Reshaping a minibinder against a Mollicutes LOG family protein

The surface covered by this binder lies mainly along the target's last helix and the tail that follows it, with a neighbouring patch from a helix much earlier in the chain. It mixes leucine and isoleucine side chains with lysine, arginine and asparagine. The target is a LOG family protein from a Mollicutes bacterium, and the binder is a 69-residue helical miniprotein.

Target sequence: MNVLIISSASVNIDENYINIAKKISEFLATRKCDLIFGGSHLSMMGVCYQEFIKRNRQVYAFTNDAYVDELPKIKEAKPIVLRTTFDLKKAMFEKSDLIVCLAGGIGTLSELLSYIEERRINEKKTPIIIYDENDFYKYLTLQLEQMKNEKFINDEIIKTFQIVNNFEEFKKNFNILSLKESIII

Starting binder: NIAGMIEKLSAPTVDILAEGYLRVQDPEAFRRIIERLSELKQAGASDEELARVAQEEVDRAIAEKERAQ

Predicted complex (target, then binder):
């Protein structure tokens, strides 16, 4: 199972975000998942990389020409270098079996919204889990409610993803998905 | 269907099954286990009893696989 983890390379963020990235990545790697990520050695992204490499998992780093300098710092990852962010997002979506969105910045949100939209129009219905332990995505949720209230979206969009509020909920959702895939439903 | 049966199981029961499958990797054996758990749930078994039966069935499947190797 290839898991796309959307996180951040931002430094000087609260340690809790780093600990969440570590805990999620440790669990997924222990469940024999492989990692798809944005190819940074820093912060949450770097922790995700290390937890999968420690457990002898495959790691795929999707990056563009502007960030090829990061590749020597993540030398155990398999690089995929594409020219545009559009091509990167499309390729990351097509390779993923599960998308896990952690807290992050504008790039994190851009990817999340791109994958929600891609799932809506694509035949491939890759599951999307948003990990929202500390109400980090509260205002995104409120904005989506406003879009629905004003009839710019409907419940079909809201149903493209799941929000989990803690690690136990995340584990249950993952275990259900993993069993379904393994048993050939 | 089997997907619907899995979704109705408690978090502890699903965890037992998912961990057990990593060791057994036998889809047929696990379909039978899940069908059995679904039957017990319909007959009124508690989530605690289902988790206990799931652990027993997984342990049996592990032992059977190890004997066959």
């Amino acid at each position: 199972m290839n898991v796309l983890i959307i996180s951040s390379a931002s430094v000087n963020i609260d340690e809790n975000y780093i600990n969440i990235a570590k805990k999620i990545s440790e669990f997924l790697a222990t469940r024999k998942c492989d990692l798809i990520f944005g190819g940074s050695h820093l912060s949450m992204m770097g922790v995700c990389y290390q937890e999968f490499i420690k457990r002898n998992r495959q790691v795929y780093a999707f990056t563009n020409d502007a960030y090829v300098d990061e590749l020597p710092k993540i030398k155990e990852a398999k690089p995929i270098v594409l020219r545009t962010t559009f091509d990167l997002k499309k390729a990351m979506f097509e390779k993923s079996d599960l998308i896990v969105c952690l807290a992050g910045g504008i790039g994190t949100l851009s990817e999340l919204l791109s994958y929600i939209e891609e799932r809506r129009i694509n035949e491939k219905k890759t599951p999307i889990i948003i990990y929202d332990e500390n109400d980090f995505y509260k205002y995104l949720t409120l904005q989506l409610e406003q879009m629905k209230n004003e009839k710019f979206i409907n419940d079909e969009i809201i149903k493209t993803f799941q929000i989990v509020n803690n690690f136990e909920e995340f584990k249950k959702n993952f275990n259900i998905l993993s069993l379904k895939e393994s048993i050939i439903i | 269907n089997i997907a619907g049966m899995i979704e109705k199981l408690s978090a502890p029961t699903v965890d037992i099954l998912a961990e057990g499958y990593l060791r057994v990797q036998d889809p047929e054996a696990f379909r039978r286990i899940i069908e059995r758990l679904s039957e017990l749930k319909q007959a009124g078994a508690s989530d605690e009893e289902l988790a206990r039966v799931a652990q027993e069935e997984v342990d049996r499947a592990i032992a059977e696989k190890e004997r066959a190797q």

All structures and binding outcomes here were computed, and none was measured. Each variant was made by mutating the working design, meaning the best binder so far, and was compared with it.

1. The first variant changed glutamate 19 to histidine, and the predicted outcome was a loss of affinity. Glu19, in the binder's second helix, had formed a salt bridge with target Arg31. Histidine still lay against the arginine and made a hydrogen bond to it, but this mostly neutral side chain probably could not replace the charge attraction. Glutamate stayed.

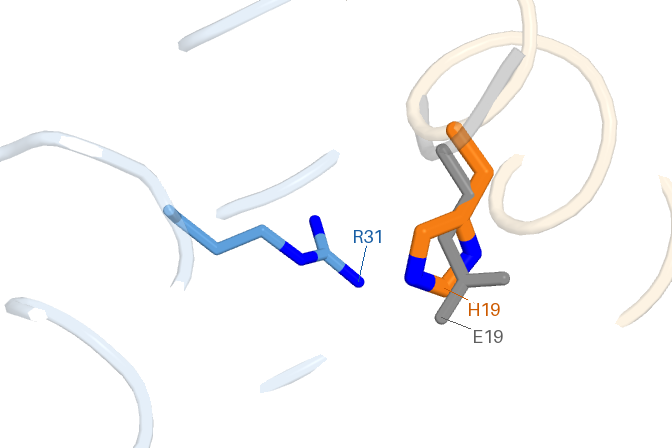
Glutamate 19 to histidine beside target Arg31, with the old side chain in gray, the new one in orange and the target in blue. Each close-up shows one of several predicted models, with close polar atoms joined by dashes; some don't hold up in repeat predictions, and the text doesn't count them.

2. Changing leucine 17 to isoleucine sharply reduced predicted binding. Leu17, also in the second helix, had rested on target Leu179, and the variant could not be placed reliably on the target. Isoleucine is the same size but branches next to the backbone, so shape may matter here as much as hydrophobicity. Leucine was retained.

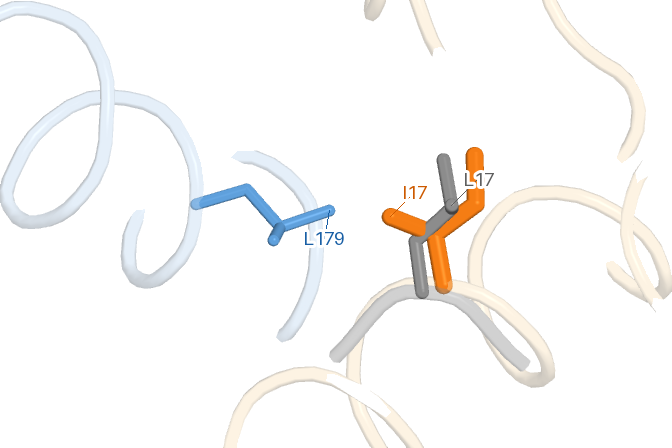
Leucine 17 to isoleucine, with target Leu179.

3. After mutation of glutamate 7 to tyrosine and phenylalanine 30 to methionine, modelled binding was much weaker. Glu7, in the first helix, had made a salt bridge with target Lys180, while Phe30, in the third, had grazed target Ile183. No dependable complex emerged, and both mutations were dropped. Losing the charge pair is a plausible cause, but neither change was tested alone.

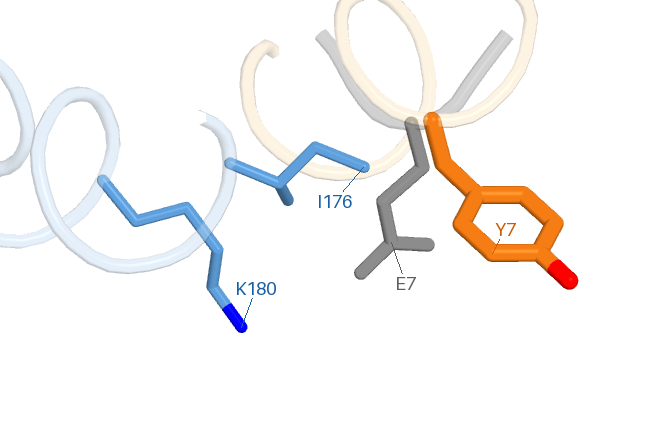
Glutamate 7 to tyrosine, with target Ile176 and Lys180.

4. With alanine 3 changed to glutamine, predicted recognition of the target was poorer. Ala3, in the first helix, had sat against target Lys180. Glutamine kept that contact and also reached target Ile184, so the contacts did not explain the decline. A longer reach was no benefit in itself, and alanine stayed.

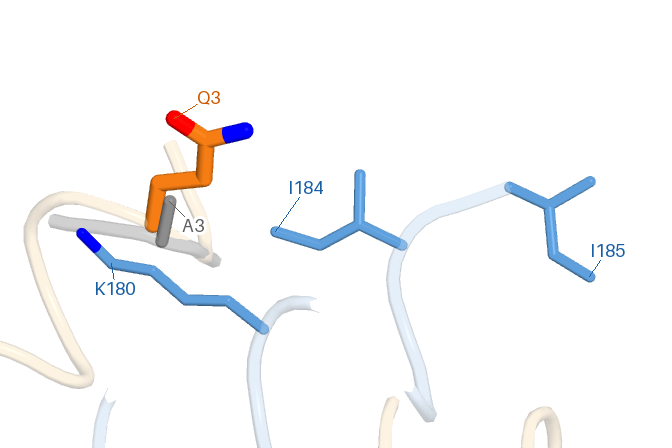
Alanine 3 to glutamine, with target Lys180, Ile184 and Ile185.

5. Mutating alanine 11 to glycine improved computed binding relative to the working design. Ala11, early in the second helix, had leaned on target Lys172, which glycine only brushed. Binder Val14 gained contacts with target Lys172 and Leu179, although binder Glu19 lost its salt bridge to target Arg31. Removing the methyl group may have let the helix settle more snugly around position 14. This variant became the working design.

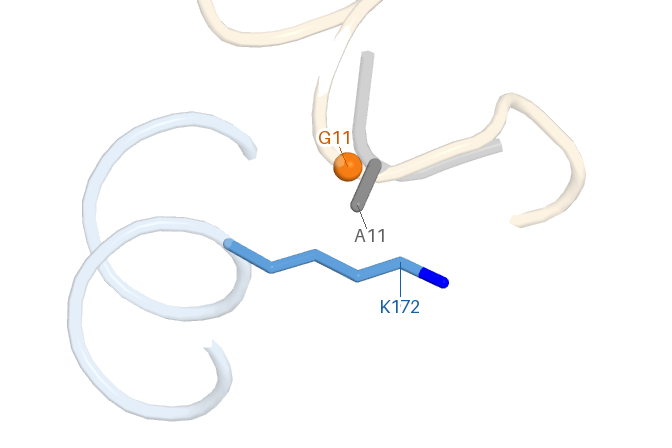
Alanine 11 to glycine, with target Lys172.

6. The variant changing glutamate 7 to serine and tyrosine 21 to histidine was predicted to bind far worse. Serine could not reproduce the salt bridge from Glu7 to target Lys180, and histidine offered a smaller, more polar ring where Tyr21 had covered target Ser182 and Ile183. The model found no convincing binding arrangement. Either change could have been responsible, and neither was kept.

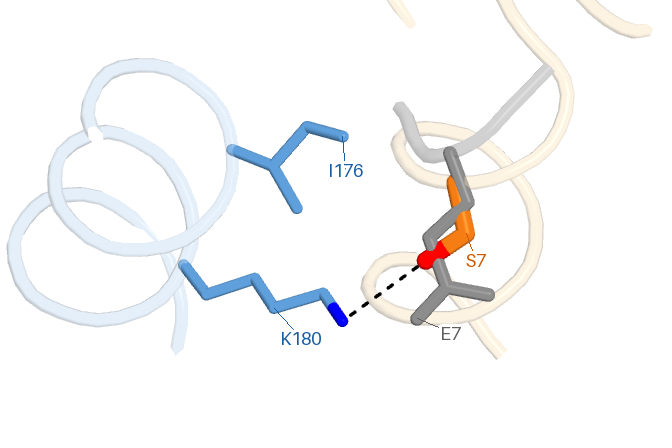
Glutamate 7 to serine, with target Ile176 and Lys180.

7. For alanine 18 to histidine together with aspartate 26 to serine, the prediction was a large loss of affinity. Ala18 had nestled against target Asn175 and Leu179, whereas Asp26, in a binder loop, had no persistent contact with the target. The variant's position on the target was uncertain. Crowding by the histidine ring seemed the likelier cause, though this pair alone could not establish it. The working design stood.

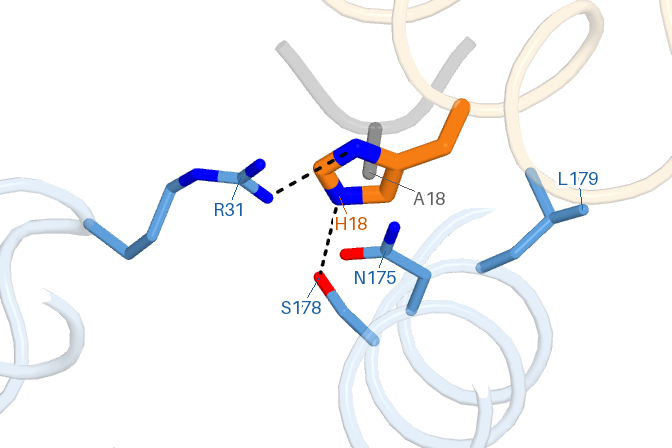
Alanine 18 to histidine, with target Arg31, Asn175, Ser178 and Leu179.

8. Changing leucine 9 to lysine and glutamate 19 to valine greatly reduced modelled binding. In the working design, Leu9, in a loop, only skimmed target Lys172, and Glu19 only skimmed target Arg31. Such light contacts did little to explain why no reliable complex formed. Both mutations did make the binder more positive near basic target residues, which may have contributed. Both were discarded.

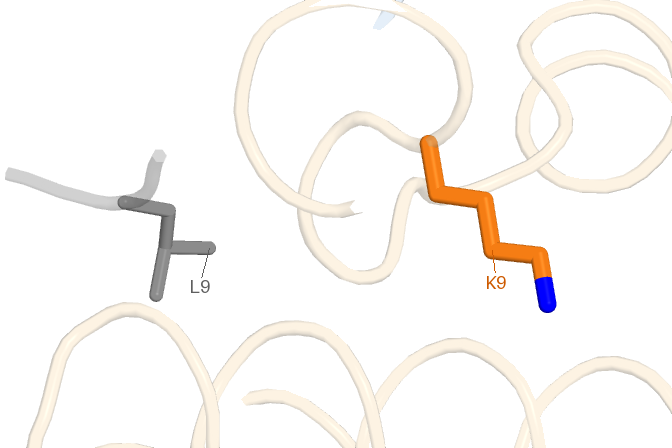
Leucine 9 to lysine, laid onto the earlier design's pose, with no target residue close enough to be drawn.

9. Predicted binding was much weaker after mutation of alanine 3 to isoleucine and leucine 22 to aspartate. Ile3 pressed on target Lys180 and Ile184, which alanine had by then only grazed. Asp22 formed a salt bridge with target Arg31, replacing leucine's packing against target Arg31 and Lys32. Elsewhere, binder Leu9 gained a backbone hydrogen bond to target Lys172, but binder Ile2, Ile6 and Val14 lost contacts, and binder Asp15 came near the like-charged target Glu168. The new bonds apparently did not repay these costs, and the pair was set aside.

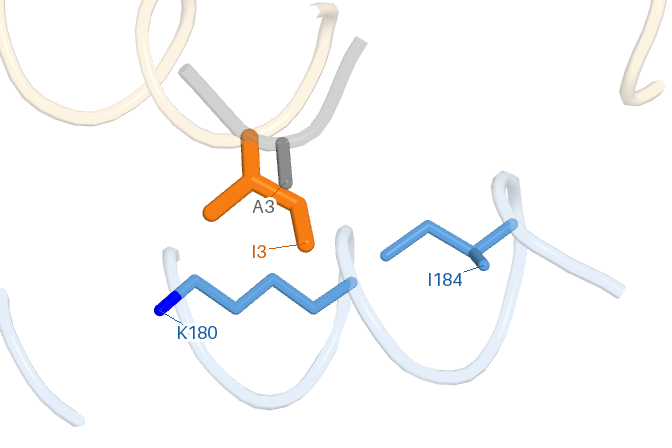
Alanine 3 to isoleucine, with target Lys180 and Ile184.

10. In the variant with isoleucine 6 changed to leucine and isoleucine 34 to serine, computed recognition was far poorer. Ile6 had fitted among target Ile176, Leu179 and Lys180, while Ile34, in the third helix, lightly touched target Ile183. No trustworthy complex resulted. Leucine may have fitted less well, or serine may have weakened the binder's own hydrophobic packing. Both isoleucines stayed.

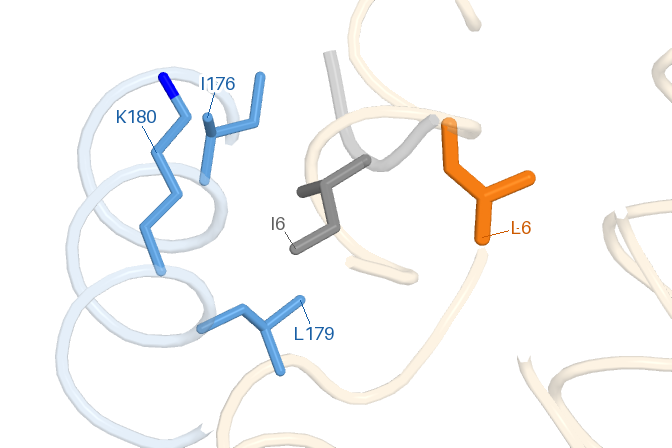
Isoleucine 6 to leucine, laid onto the earlier design's pose, with target Ile176, Leu179 and Lys180.

11. With leucine 22 changed to isoleucine and the binder's arginine 31 to phenylalanine, predicted binding deteriorated. Phe31 lay more fully on target Ile183 than arginine had, but Ile22 gave up most of leucine's contact with target Arg31 and Lys32. Binder Glu19 regained its salt bridge to target Arg31 while binder Asp15 lost its own, and binder Val14 slipped off target Lys172 and Leu179. These losses may have outweighed the gains. Neither mutation was adopted.

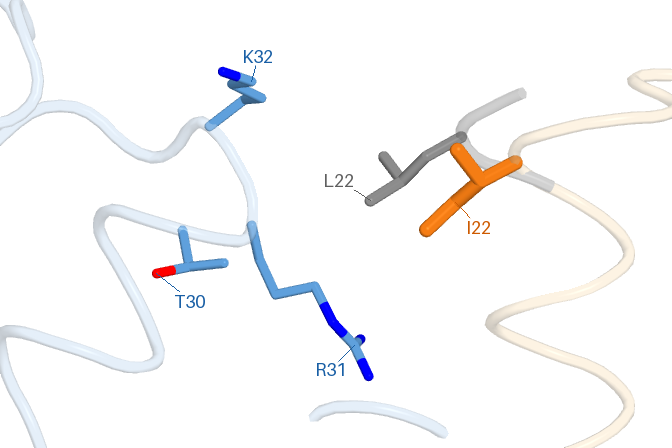
Leucine 22 to isoleucine, with target Thr30, Arg31 and Lys32.

12. The variant changing only alanine 18 to histidine was expected to bind far worse. As in variant 7, no credible complex formed, so this mutation was sufficient without the loop change. The space against target Asn175 and Leu179 probably has room for a methyl group but not a ring. Alanine remained.

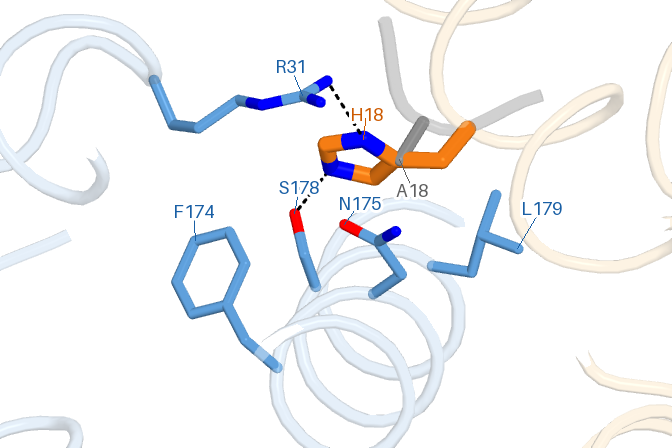
Alanine 18 to histidine, with target Arg31, Phe174, Asn175, Ser178 and Leu179.

13. For valine 14 to leucine together with aspartate 26 to serine, the predicted outcome was a large gain of affinity. Val14 had touched target Lys172, Asn175, Ile176 and Leu179. Leucine concentrated on Lys172 and Ile176, and the salt bridge from binder Glu19 to target Arg31 returned. Ser26, like the aspartate, made no lasting target contact. A better fit of leucine, which also favors helices more than valine does, is a reasonable inference, but the two mutations were not separated. Both entered the working design.

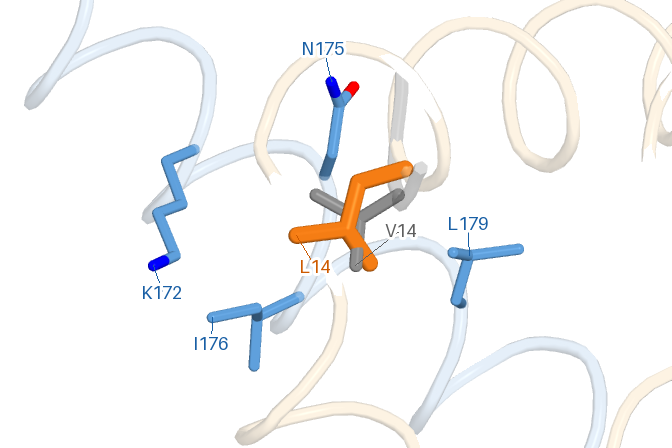
Valine 14 to leucine, with target Lys172, Asn175, Ile176 and Leu179.

14. Changing glutamate 28 to alanine did essentially nothing to predicted binding. Neither side chain at this third-helix position engaged the target steadily, which probably explains why the charge was dispensable. The mutation was not carried forward.

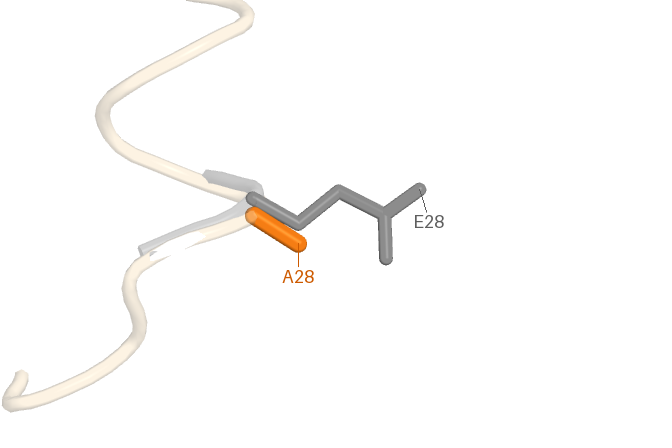
Glutamate 28 to alanine, with no target residue close enough to be drawn.

15. After mutation of glutamate 19 to methionine and phenylalanine 30 to tyrosine, computed binding was much weaker. Methionine could not maintain the salt bridge to target Arg31, and tyrosine added a polar hydroxyl to a ring that now rested on target Ile183. The model gave no reliable placement, and the working design was unchanged.

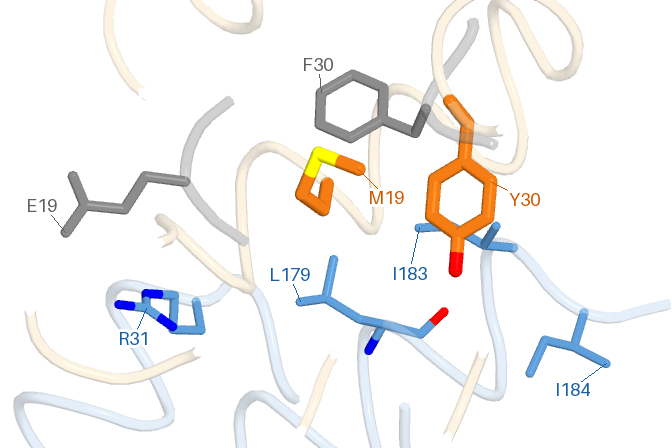
Glutamate 19 to methionine and phenylalanine 30 to tyrosine, laid onto the earlier design's pose, with target Arg31, Leu179, Ile183 and Ile184.

16. With glutamate 19 changed to leucine and phenylalanine 30 again to tyrosine, modelled recognition was far poorer. Once more the charge facing target Arg31 was gone and no dependable complex appeared. Because this variant shared Tyr30 with the previous one, the effects of the two positions could not be told apart. Neither mutation was kept.

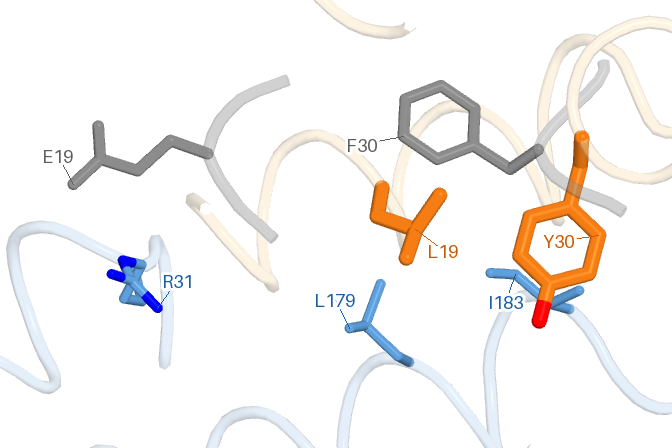
Glutamate 19 to leucine and phenylalanine 30 to tyrosine, laid onto the earlier design's pose, with target Arg31, Leu179 and Ile183.

17. Mutating leucine 14 to phenylalanine made predicted binding deteriorate steeply. Leucine had lain against target Lys172 and Ile176, whereas the aromatic variant found no well-defined position on the target. The site accommodated valine and leucine, so a rigid ring was probably too bulky. Leucine stayed.

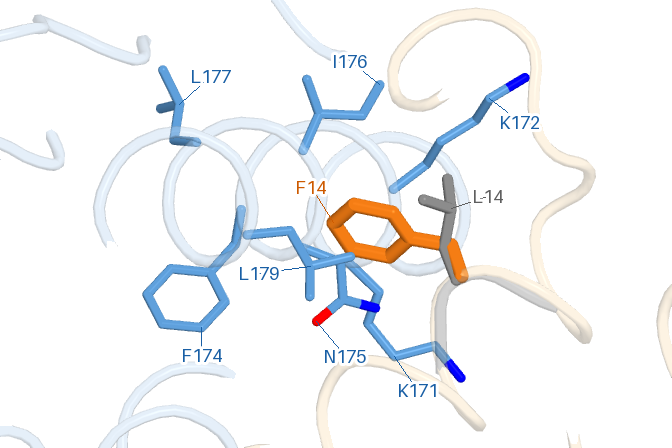
Leucine 14 to phenylalanine, laid onto the earlier design's pose, with target residues including Lys172, Asn175, Ile176 and Leu179.

The best design overall was variant 13, carrying alanine 11 to glycine, valine 14 to leucine and aspartate 26 to serine. It was predicted to bind far better than the starting binder, with a confidently modelled interface.

Final binder: NIAGMIEKLSGPTLDILAEGYLRVQSPEAFRRIIERLSELKQAGASDEELARVAQEEVDRAIAEKERAQ

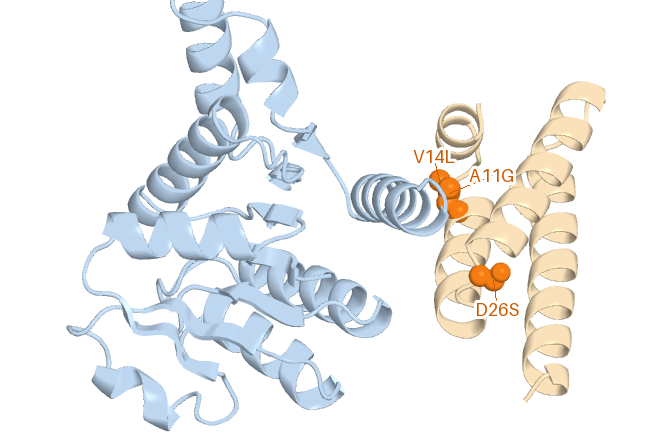
The final complex, with the target in pale blue, the binder in pale orange and the side chains that differ from the start as orange spheres.

The predictions favor a closely fitted hydrophobic strip against target Lys172, Ile176 and Leu179. On the binder, that means isoleucine at 6 and leucine at 14 and 17, with glycine at 11 and alanine at 18 leaving room. Binder Tyr21, Phe30 and Ile34 cover target Ile183, whose backbone takes a hydrogen bond from binder Arg31, while binder Leu22 rests on target Arg31 and Lys32. Around this strip, the models favor acidic side chains: binder Glu7 for target Lys180, and binder Asp15 and Glu19 for target Arg31, with Asp15 also hydrogen bonding to target Asn175.

The clearest things to avoid, each predicted to weaken binding on its own, are phenylalanine at 14, histidine at 18 or 19, isoleucine at 17 and glutamine at 3. Replacements at 6, 7, 21, 22, 30, 31 and 34 also fared poorly, but only in pairs, so those preferences are less certain. On this surface, the predictions favor side chains of the right size and shape over simply adding contacts.